Mutating an antibody against an archaeal phosphatase domain

The target was an archaeal phosphotyrosine protein phosphatase I domain-containing protein.

Target sequence: MNILFVCKWNRFRSKVAEAIFNKINKNPRYKAQSCGFLPGLEISRDIIKAAKESGFPISKKQQGIDFKLLMWSDIIVIVADDIPKEMFERIHQINSKKVIFLGIKDVFGADTEKRKNTIKLIKENMEQLIGKI

Starting antibody Fv, numbered sequentially along its heavy (H:) and light (L:) chains: VH: DVQLQESGPSLVKPSQTLSLTCSVTGDSKSYFYFSWIRKFPGNRLEYMGYVLPFGVSEYNPSLKSRISITRDTSKNQYYLDLNSVTTEDTATYYCANGYFAYWGQGTLVTVSA VL: DIVLTQSPATLSVTPGNSVSLSCRASQSIDYDLHWYQQKSHESPRLLIKAARTRNSGIPSRFSGSGSGTDFTLSINSVETEDFGMYFCQQDKTLPYTFGGGTKLEIK

In silico complex, binder last:
Amino acid sequence: MNILFVCKWNRFRSKVAEAIFNKINKNPRYKAQSCGFLPGLEISRDIIKAAKESGFPISKKQQGIDFKLLMWSDIIVIVADDIPKEMFERIHQINSKKVIFLGIKDVFGADTEKRKNTIKLIKENMEQLIGKI
Amino acid sequence: DVQLQESGPSLVKPSQTLSLTCSVTGDSKSYFYFSWIRKFPGNRLEYMGYVLPFGVSEYNPSLKSRISITRDTSKNQYYLDLNSVTTEDTATYYCANGYFAYWGQGTLVTVSA
Amino acid sequence: DIVLTQSPATLSVTPGNSVSLSCRASQSIDYDLHWYQQKSHESPRLLIKAARTRNSGIPSRFSGSGSGTDFTLSINSVETEDFGMYFCQQDKTLPYTFGGGTKLEIK
């Protein structure tokens, strides 16, 4: 069972979701990856710091969504609020993939406290996700 | 790298169907969706719509009754069909990868009797 | 649809001077605003993504700022190669929309 976490840039929200899922998931049948809808924004030092201080260190590795990742996935989790839902809703109808929308807002700038609050929100959603699967 | 190139007629008569092809070369694994955009005389840009890897398309509501965007994965080609054209459809037509990085060179299509 | 209003329509500048181009959205689009340059007979070129991040290979004299509804592209010390059209584009909500453009021309 392959889970793909998607946010806009793969610099914060989806990276954190993958890291949290990998840390709290107990089932070895589930594998997770993350990607960005639009690659090209770097992972800043404040993001790395906030993730590490929250207990969920992330790597600097980034990738864009492509056909290969889409076909690899069984469950697509759209972490972000800034990706068009329409593009993913119809994939569910045609390809039988489960698509979940979390609607989590991005954080710009060096607002470490806002980033930590967003990480906490993502963690709560990952706990709920794992309870359902 | 990805390269996109539009092809098709440069002149179309009113009431006919405008048909364009976007041919894509290079690393195709980065393609989540492909878009058509047109630029009118006077530099106004209009997003026309997109097609996804599974053949799902969505269109600008302003064009929905006349437009079809399709793909042929085996040829790595993407198609625009615009029905019932008028002189107001005269524009330069671009295909683009939805990742911002890659646009075709554009093809000017004139609609004239 | 989200309307993007660019001003001024035309901006005349002597090379070496600095300019600012405005883009206003009809509703909040957070940081989902991108800037493109288009010179005569060329395809659009992505300059700034997510309101303020320069695309790879874009000179440091280009910078973006703003969020929500009001956005600015700044060109510090304009060079002769910078003349042409500049468009903003939003990707918060479908259909994606473009601003009407600002023509940057030599004074």

Every structure here was computed, and every binding outcome was predicted from those structures rather than measured.

We began with H:F100Y in CDR-H3, which was predicted to impair engagement severely. The phenylalanine had made no stable contact, whereas the tyrosine reached the target's Leu38 (target residues carry no prefix). Elsewhere, H:Phe100's replacement coincided with L:Leu94 leaving Glu86. The added hydroxyl may have been hard to accommodate, though the contacts hardly explained so large a loss.

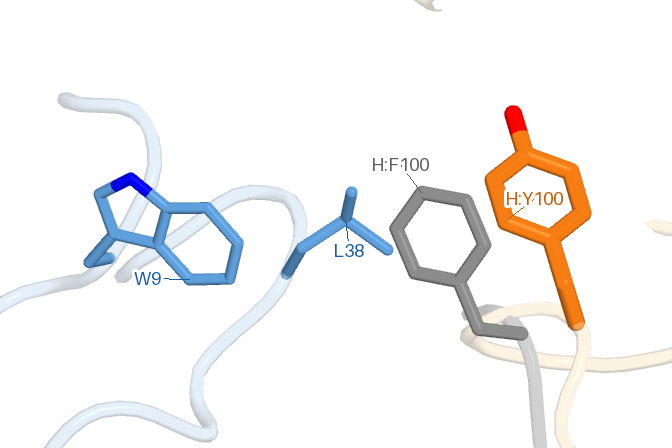
H:F100Y beside Trp9 and Leu38, with the old side chain gray, the new one orange and target residues blue. Dashes in these pictures mark polar contacts in a single prediction; the discussion ignores those that don't recur across predictions.

With H:Y33Q + L:Y31F, the modelled complex seemed far more loosely bound. H:Tyr33, in CDR-H1, had rested against Phe37 and Met87, while glutamine only grazed Phe37 and Leu38. L:Phe31 kept the tyrosine's contact with Phe108. Putting a polar amide on a hydrophobic patch was the likelier culprit, but neither mutation was tested alone.

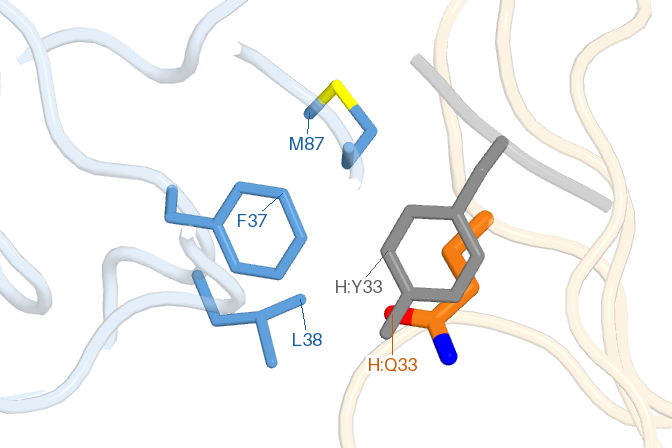
H:Y33Q with Phe37, Leu38 and Met87.

In silico, L:D30L + L:D91Q left affinity about unchanged. In CDR-L1, leucine gave up a salt bridge to Lys105, but escaped a like charge at Asp81 and met Phe108. In CDR-L3, glutamine exchanged the Lys8 salt bridge for a backbone hydrogen bond with that residue and contact with Leu38. Gains and losses plausibly cancelled, and the starting antibody remained the parent.

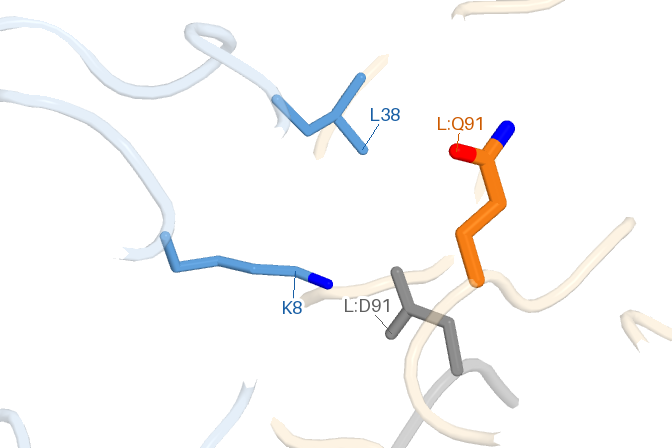
L:D91Q with Lys8 and Leu38.

With H:Y50F + H:Y99K + L:Y31R in place, the binder was predicted to fall far short of the parent. H:Phe50 still met Met87, and L:Arg31 still met Phe108. H:Lys99 kept Leu38 and Pro39 but lost Phe37, and the bridge from L:Asp30 to Lys105 disappeared. Placing positive charges against nonpolar surfaces may have been costly.

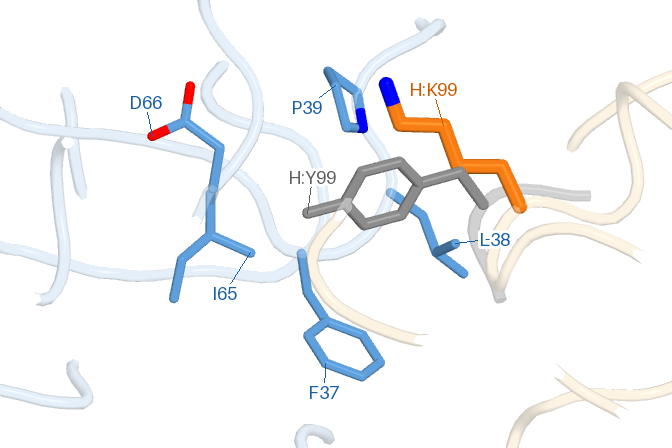
H:Y99K with Phe37, Leu38, Pro39, Ile65 and Asp66.

The H:P53T + H:F100I variant engaged the target less strongly than the parent in the prediction. H:Pro53, in CDR-H2, had leaned on Phe67 and Leu70 of a target helix, and the more polar threonine held neither. H:Ile100, like the phenylalanine, made no lasting contact. Either the lost hydrophobic contact or a change within the antibody could have been responsible.

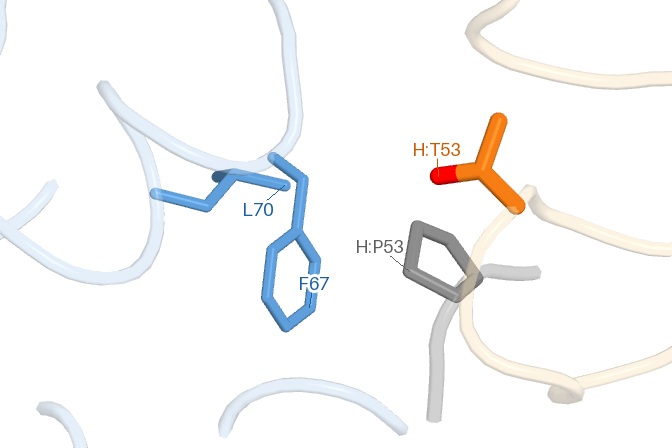
H:P53T with Phe67 and Leu70.

Next came L:A50G + L:T53K + L:K92P, a probable large impairment of binding. In CDR-L2, L:Ala50 had touched Trp9 and Leu41, whereas glycine merely brushed Leu41, and L:Lys53 lay against Glu42 instead of Leu41. In CDR-L3, proline removed the salt bridge to Asp81 and only skimmed Lys8. Nonpolar contact and a charge pair went together, so the blame could not be divided.

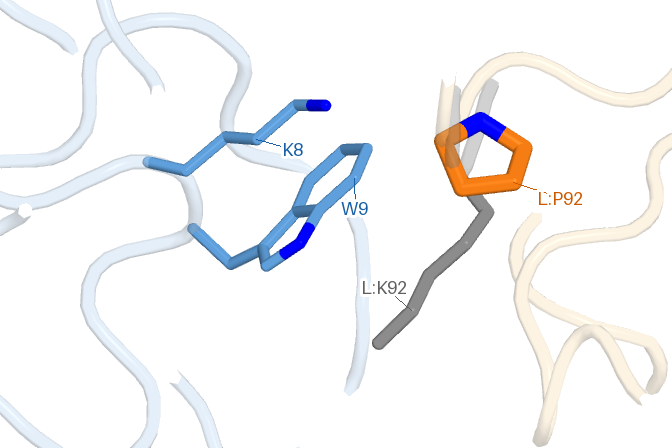
L:K92P with Lys8 and Trp9, the old binder superimposed on the new pose.

When the binder took on H:P53M + H:G98F + L:D91E, its predicted engagement was greatly impaired. Methionine kept Phe67 and Leu70 and added Asp66, and glutamate kept the Lys8 bridge. H:Gly98 had grazed Leu38, but phenylalanine found no stable partner. The contacts did not explain the drop, though a bulky ring might have strained CDR-H3.

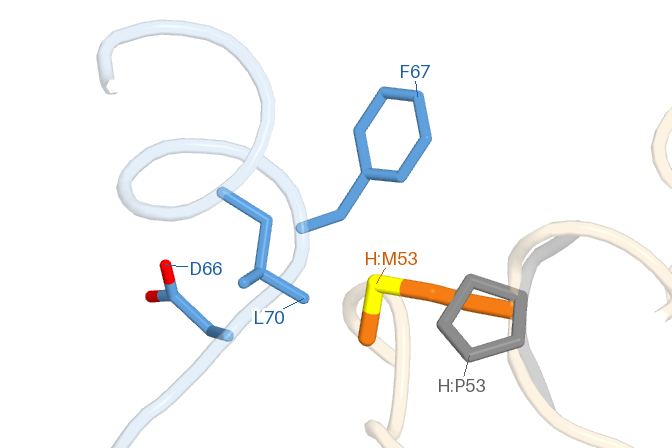
H:P53M with Asp66, Phe67 and Leu70.

With H:Y33F + H:V56Y, the computed complex seemed more loosely bound. H:Phe33 retained Phe37 but lost Met87, as glutamine had. H:Val56 had touched Arg90 and Ile94; tyrosine added a hydrogen bond to Arg90 but let go of Ile94. That bond apparently did not repay the lost hydrophobic contacts.

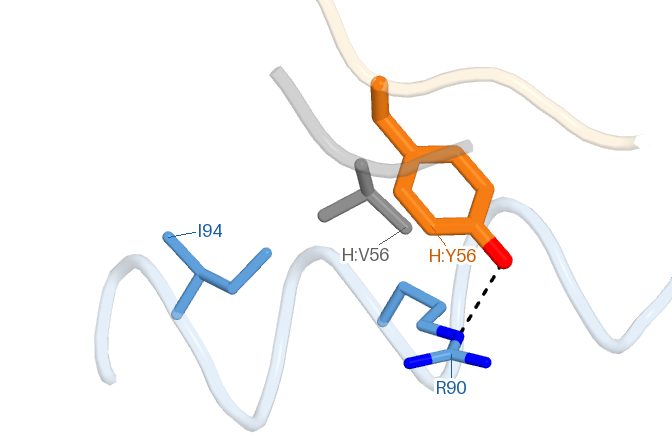
H:V56Y with Arg90 and Ile94.

In silico, H:Y31D made little difference to affinity. This CDR-H1 tyrosine had no stable partner, and aspartate only brushed Asp66 and Phe67, suggesting a peripheral position. A new backbone hydrogen bond from H:Ser57 to Arg90 brought no evident benefit. We still had our original parent.

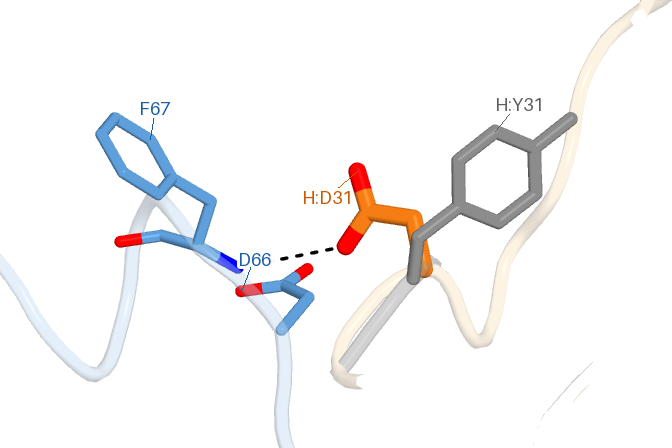
H:Y31D with Asp66 and Phe67.

With L:K92R in place, the binder was predicted to outbind the parent. Both lysine and arginine formed a salt bridge with Asp81, so the partner had not changed. Arginine's broad guanidinium group offers more hydrogen-bond donors and may have suited this acidic loop better. This design became the parent.

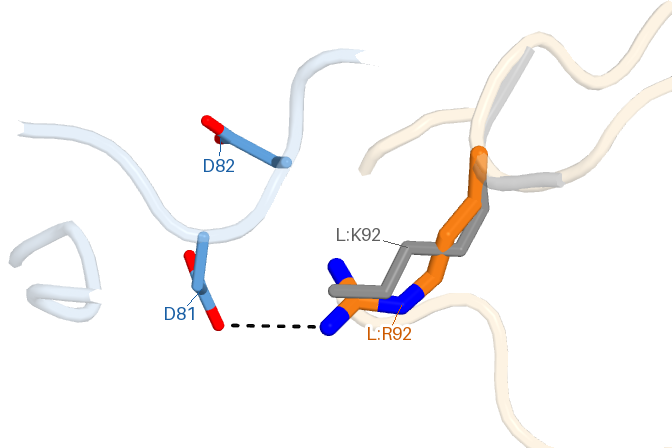
L:K92R with Asp81 and Asp82.

The H:Y99G + L:T93K variant engaged the target more strongly in the model than that parent did. H:Tyr99 had been touching Leu38 and Pro39, while glycine scarcely reached Leu38. Neither threonine nor lysine at L:93 made a stable contact, so the contacts offered no explanation. Glycine may have relaxed CDR-H3, or lysine may have felt the acidic loop from a distance. Both mutations were carried forward.

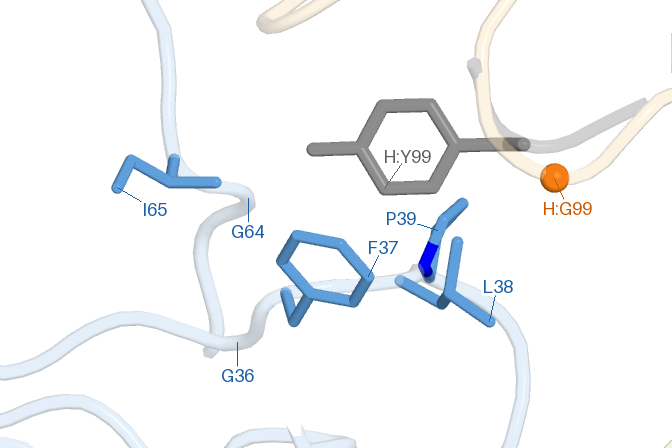
H:Y99G with Gly36, Phe37, Leu38, Pro39, Gly64 and Ile65.

For H:S28T, the prediction was a probable wash. Neither side chain at this CDR-H1 position engaged the target, so the extra methyl group presumably had nothing to act on. The parent stayed.

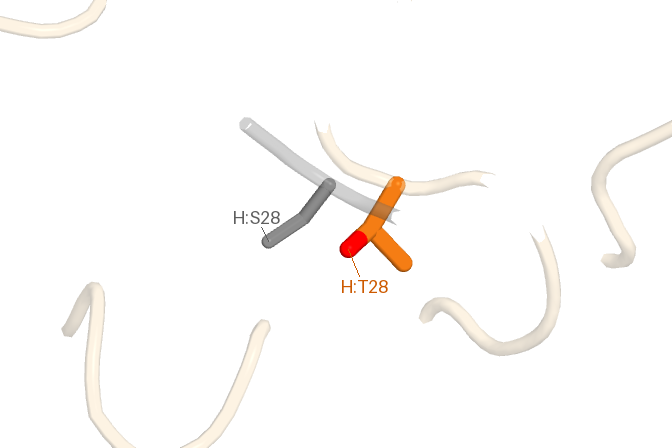
H:S28T, with no target residue close enough to draw.

When the binder took on H:P53I + H:G98A + L:D32N, its predicted engagement was enhanced. Isoleucine touched Phe67, as proline had in the parent, and alanine grazed Leu38, as glycine had. L:Asp32 had bridged to Lys8 while sitting close to the like-charged Asp82. Neutral asparagine hydrogen-bonded to Lys8 without that conflict, and L:Arg92 gained a hydrogen bond to the Asp81 backbone. Relief of repulsion was a reasonable inference, although no mutation was isolated. All three entered the new parent.

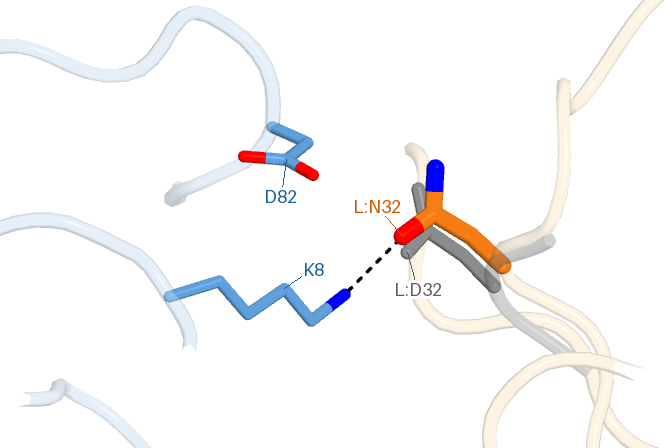
L:D32N with Lys8 and Asp82.

With L:Y31K + L:L94V, the modelled complex seemed more loosely bound. L:Lys31 still touched Phe108, though without an aromatic ring, and L:Ala50 lost its contact there. L:Leu94 had spanned Pro84 and Glu86, while the shorter valine reached only Pro84. Thinner contact at either site could have accounted for the decline, and the parent was kept.

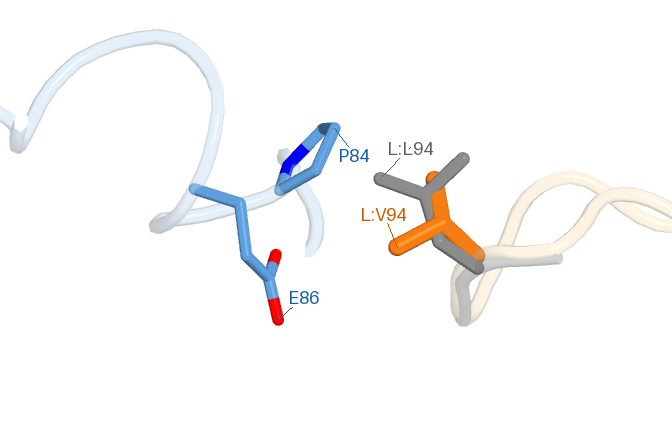
L:L94V with Pro84 and Glu86.

In silico, H:F54T left affinity about where it was. The phenylalanine had covered Phe67, Leu70, Met71 and Ile91, whereas threonine just skimmed Leu70 and Ile94, and H:Ile53 picked up Asp66. The contacts did not explain this tolerance, a reminder that a well-connected residue need not be essential. The mutation was not kept.

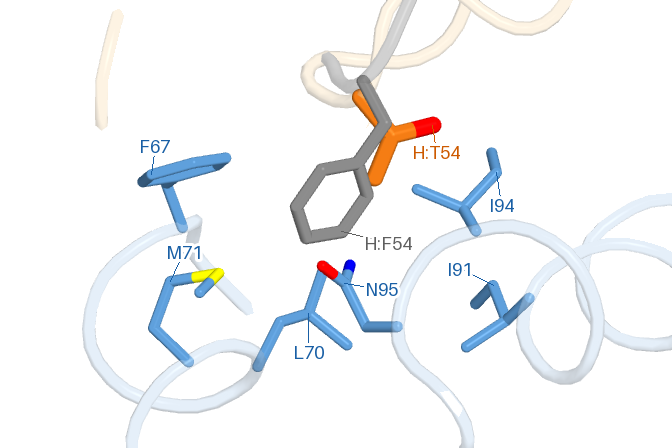
H:F54T with Phe67, Leu70, Met71, Ile91, Ile94 and Asn95.

The best design overall therefore carried H:P53I + H:G98A + H:Y99G + L:D32N + L:K92R + L:T93K. It had a confidently modelled interface and was predicted to bind far better than the start.

Final sequence: VH: DVQLQESGPSLVKPSQTLSLTCSVTGDSKSYFYFSWIRKFPGNRLEYMGYVLIFGVSEYNPSLKSRISITRDTSKNQYYLDLNSVTTEDTATYYCANAGFAYWGQGTLVTVSA VL: DIVLTQSPATLSVTPGNSVSLSCRASQSIDYNLHWYQQKSHESPRLLIKAARTRNSGIPSRFSGSGSGTDFTLSINSVETEDFGMYFCQQDRKLPYTFGGGTKLEIK

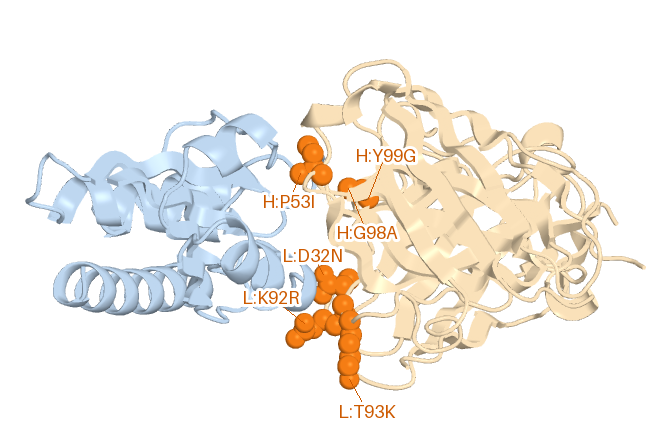
The final complex, with the target pale blue, the binder pale orange and side chains that differ from the start shown as orange spheres.

So what did this target want? The predictions favored aromatic and aliphatic side chains from the heavy chain against its hydrophobic face. H:Phe32, never mutated, covered Phe37, Ile65, Leu70, Met87, Phe88 and Ile91. H:Tyr33, H:Tyr50 and H:Leu52 gathered around Met87, H:Ile53 met Phe67, and H:Val56 met Ile94 and Arg90, with H:Glu58 pairing with the arginine. H:54 tolerated a much smaller residue. In CDR-H3, the best design had small residues at H:98 and H:99 and kept H:Phe100.

On the light chain, the predictions favored arginine at L:92 against Asp81, the only gain traced to a single mutation. More tentatively, they favored a neutral hydrogen-bonding residue at L:32, between Lys8 and Asp82, with L:Asp91 supplying a salt bridge to Lys8. They also supported keeping L:Tyr31 against Phe108, L:Ala50 against Trp9 and Leu41, and L:Leu94 against Pro84 and Glu86.

The clearest thing to avoid was tyrosine at H:100. Designs that replaced H:Tyr33 or L:Tyr31, put bulk at H:98, put lysine at H:99 or removed the charge at L:92 were also predicted to bind worse, though always with other mutations present.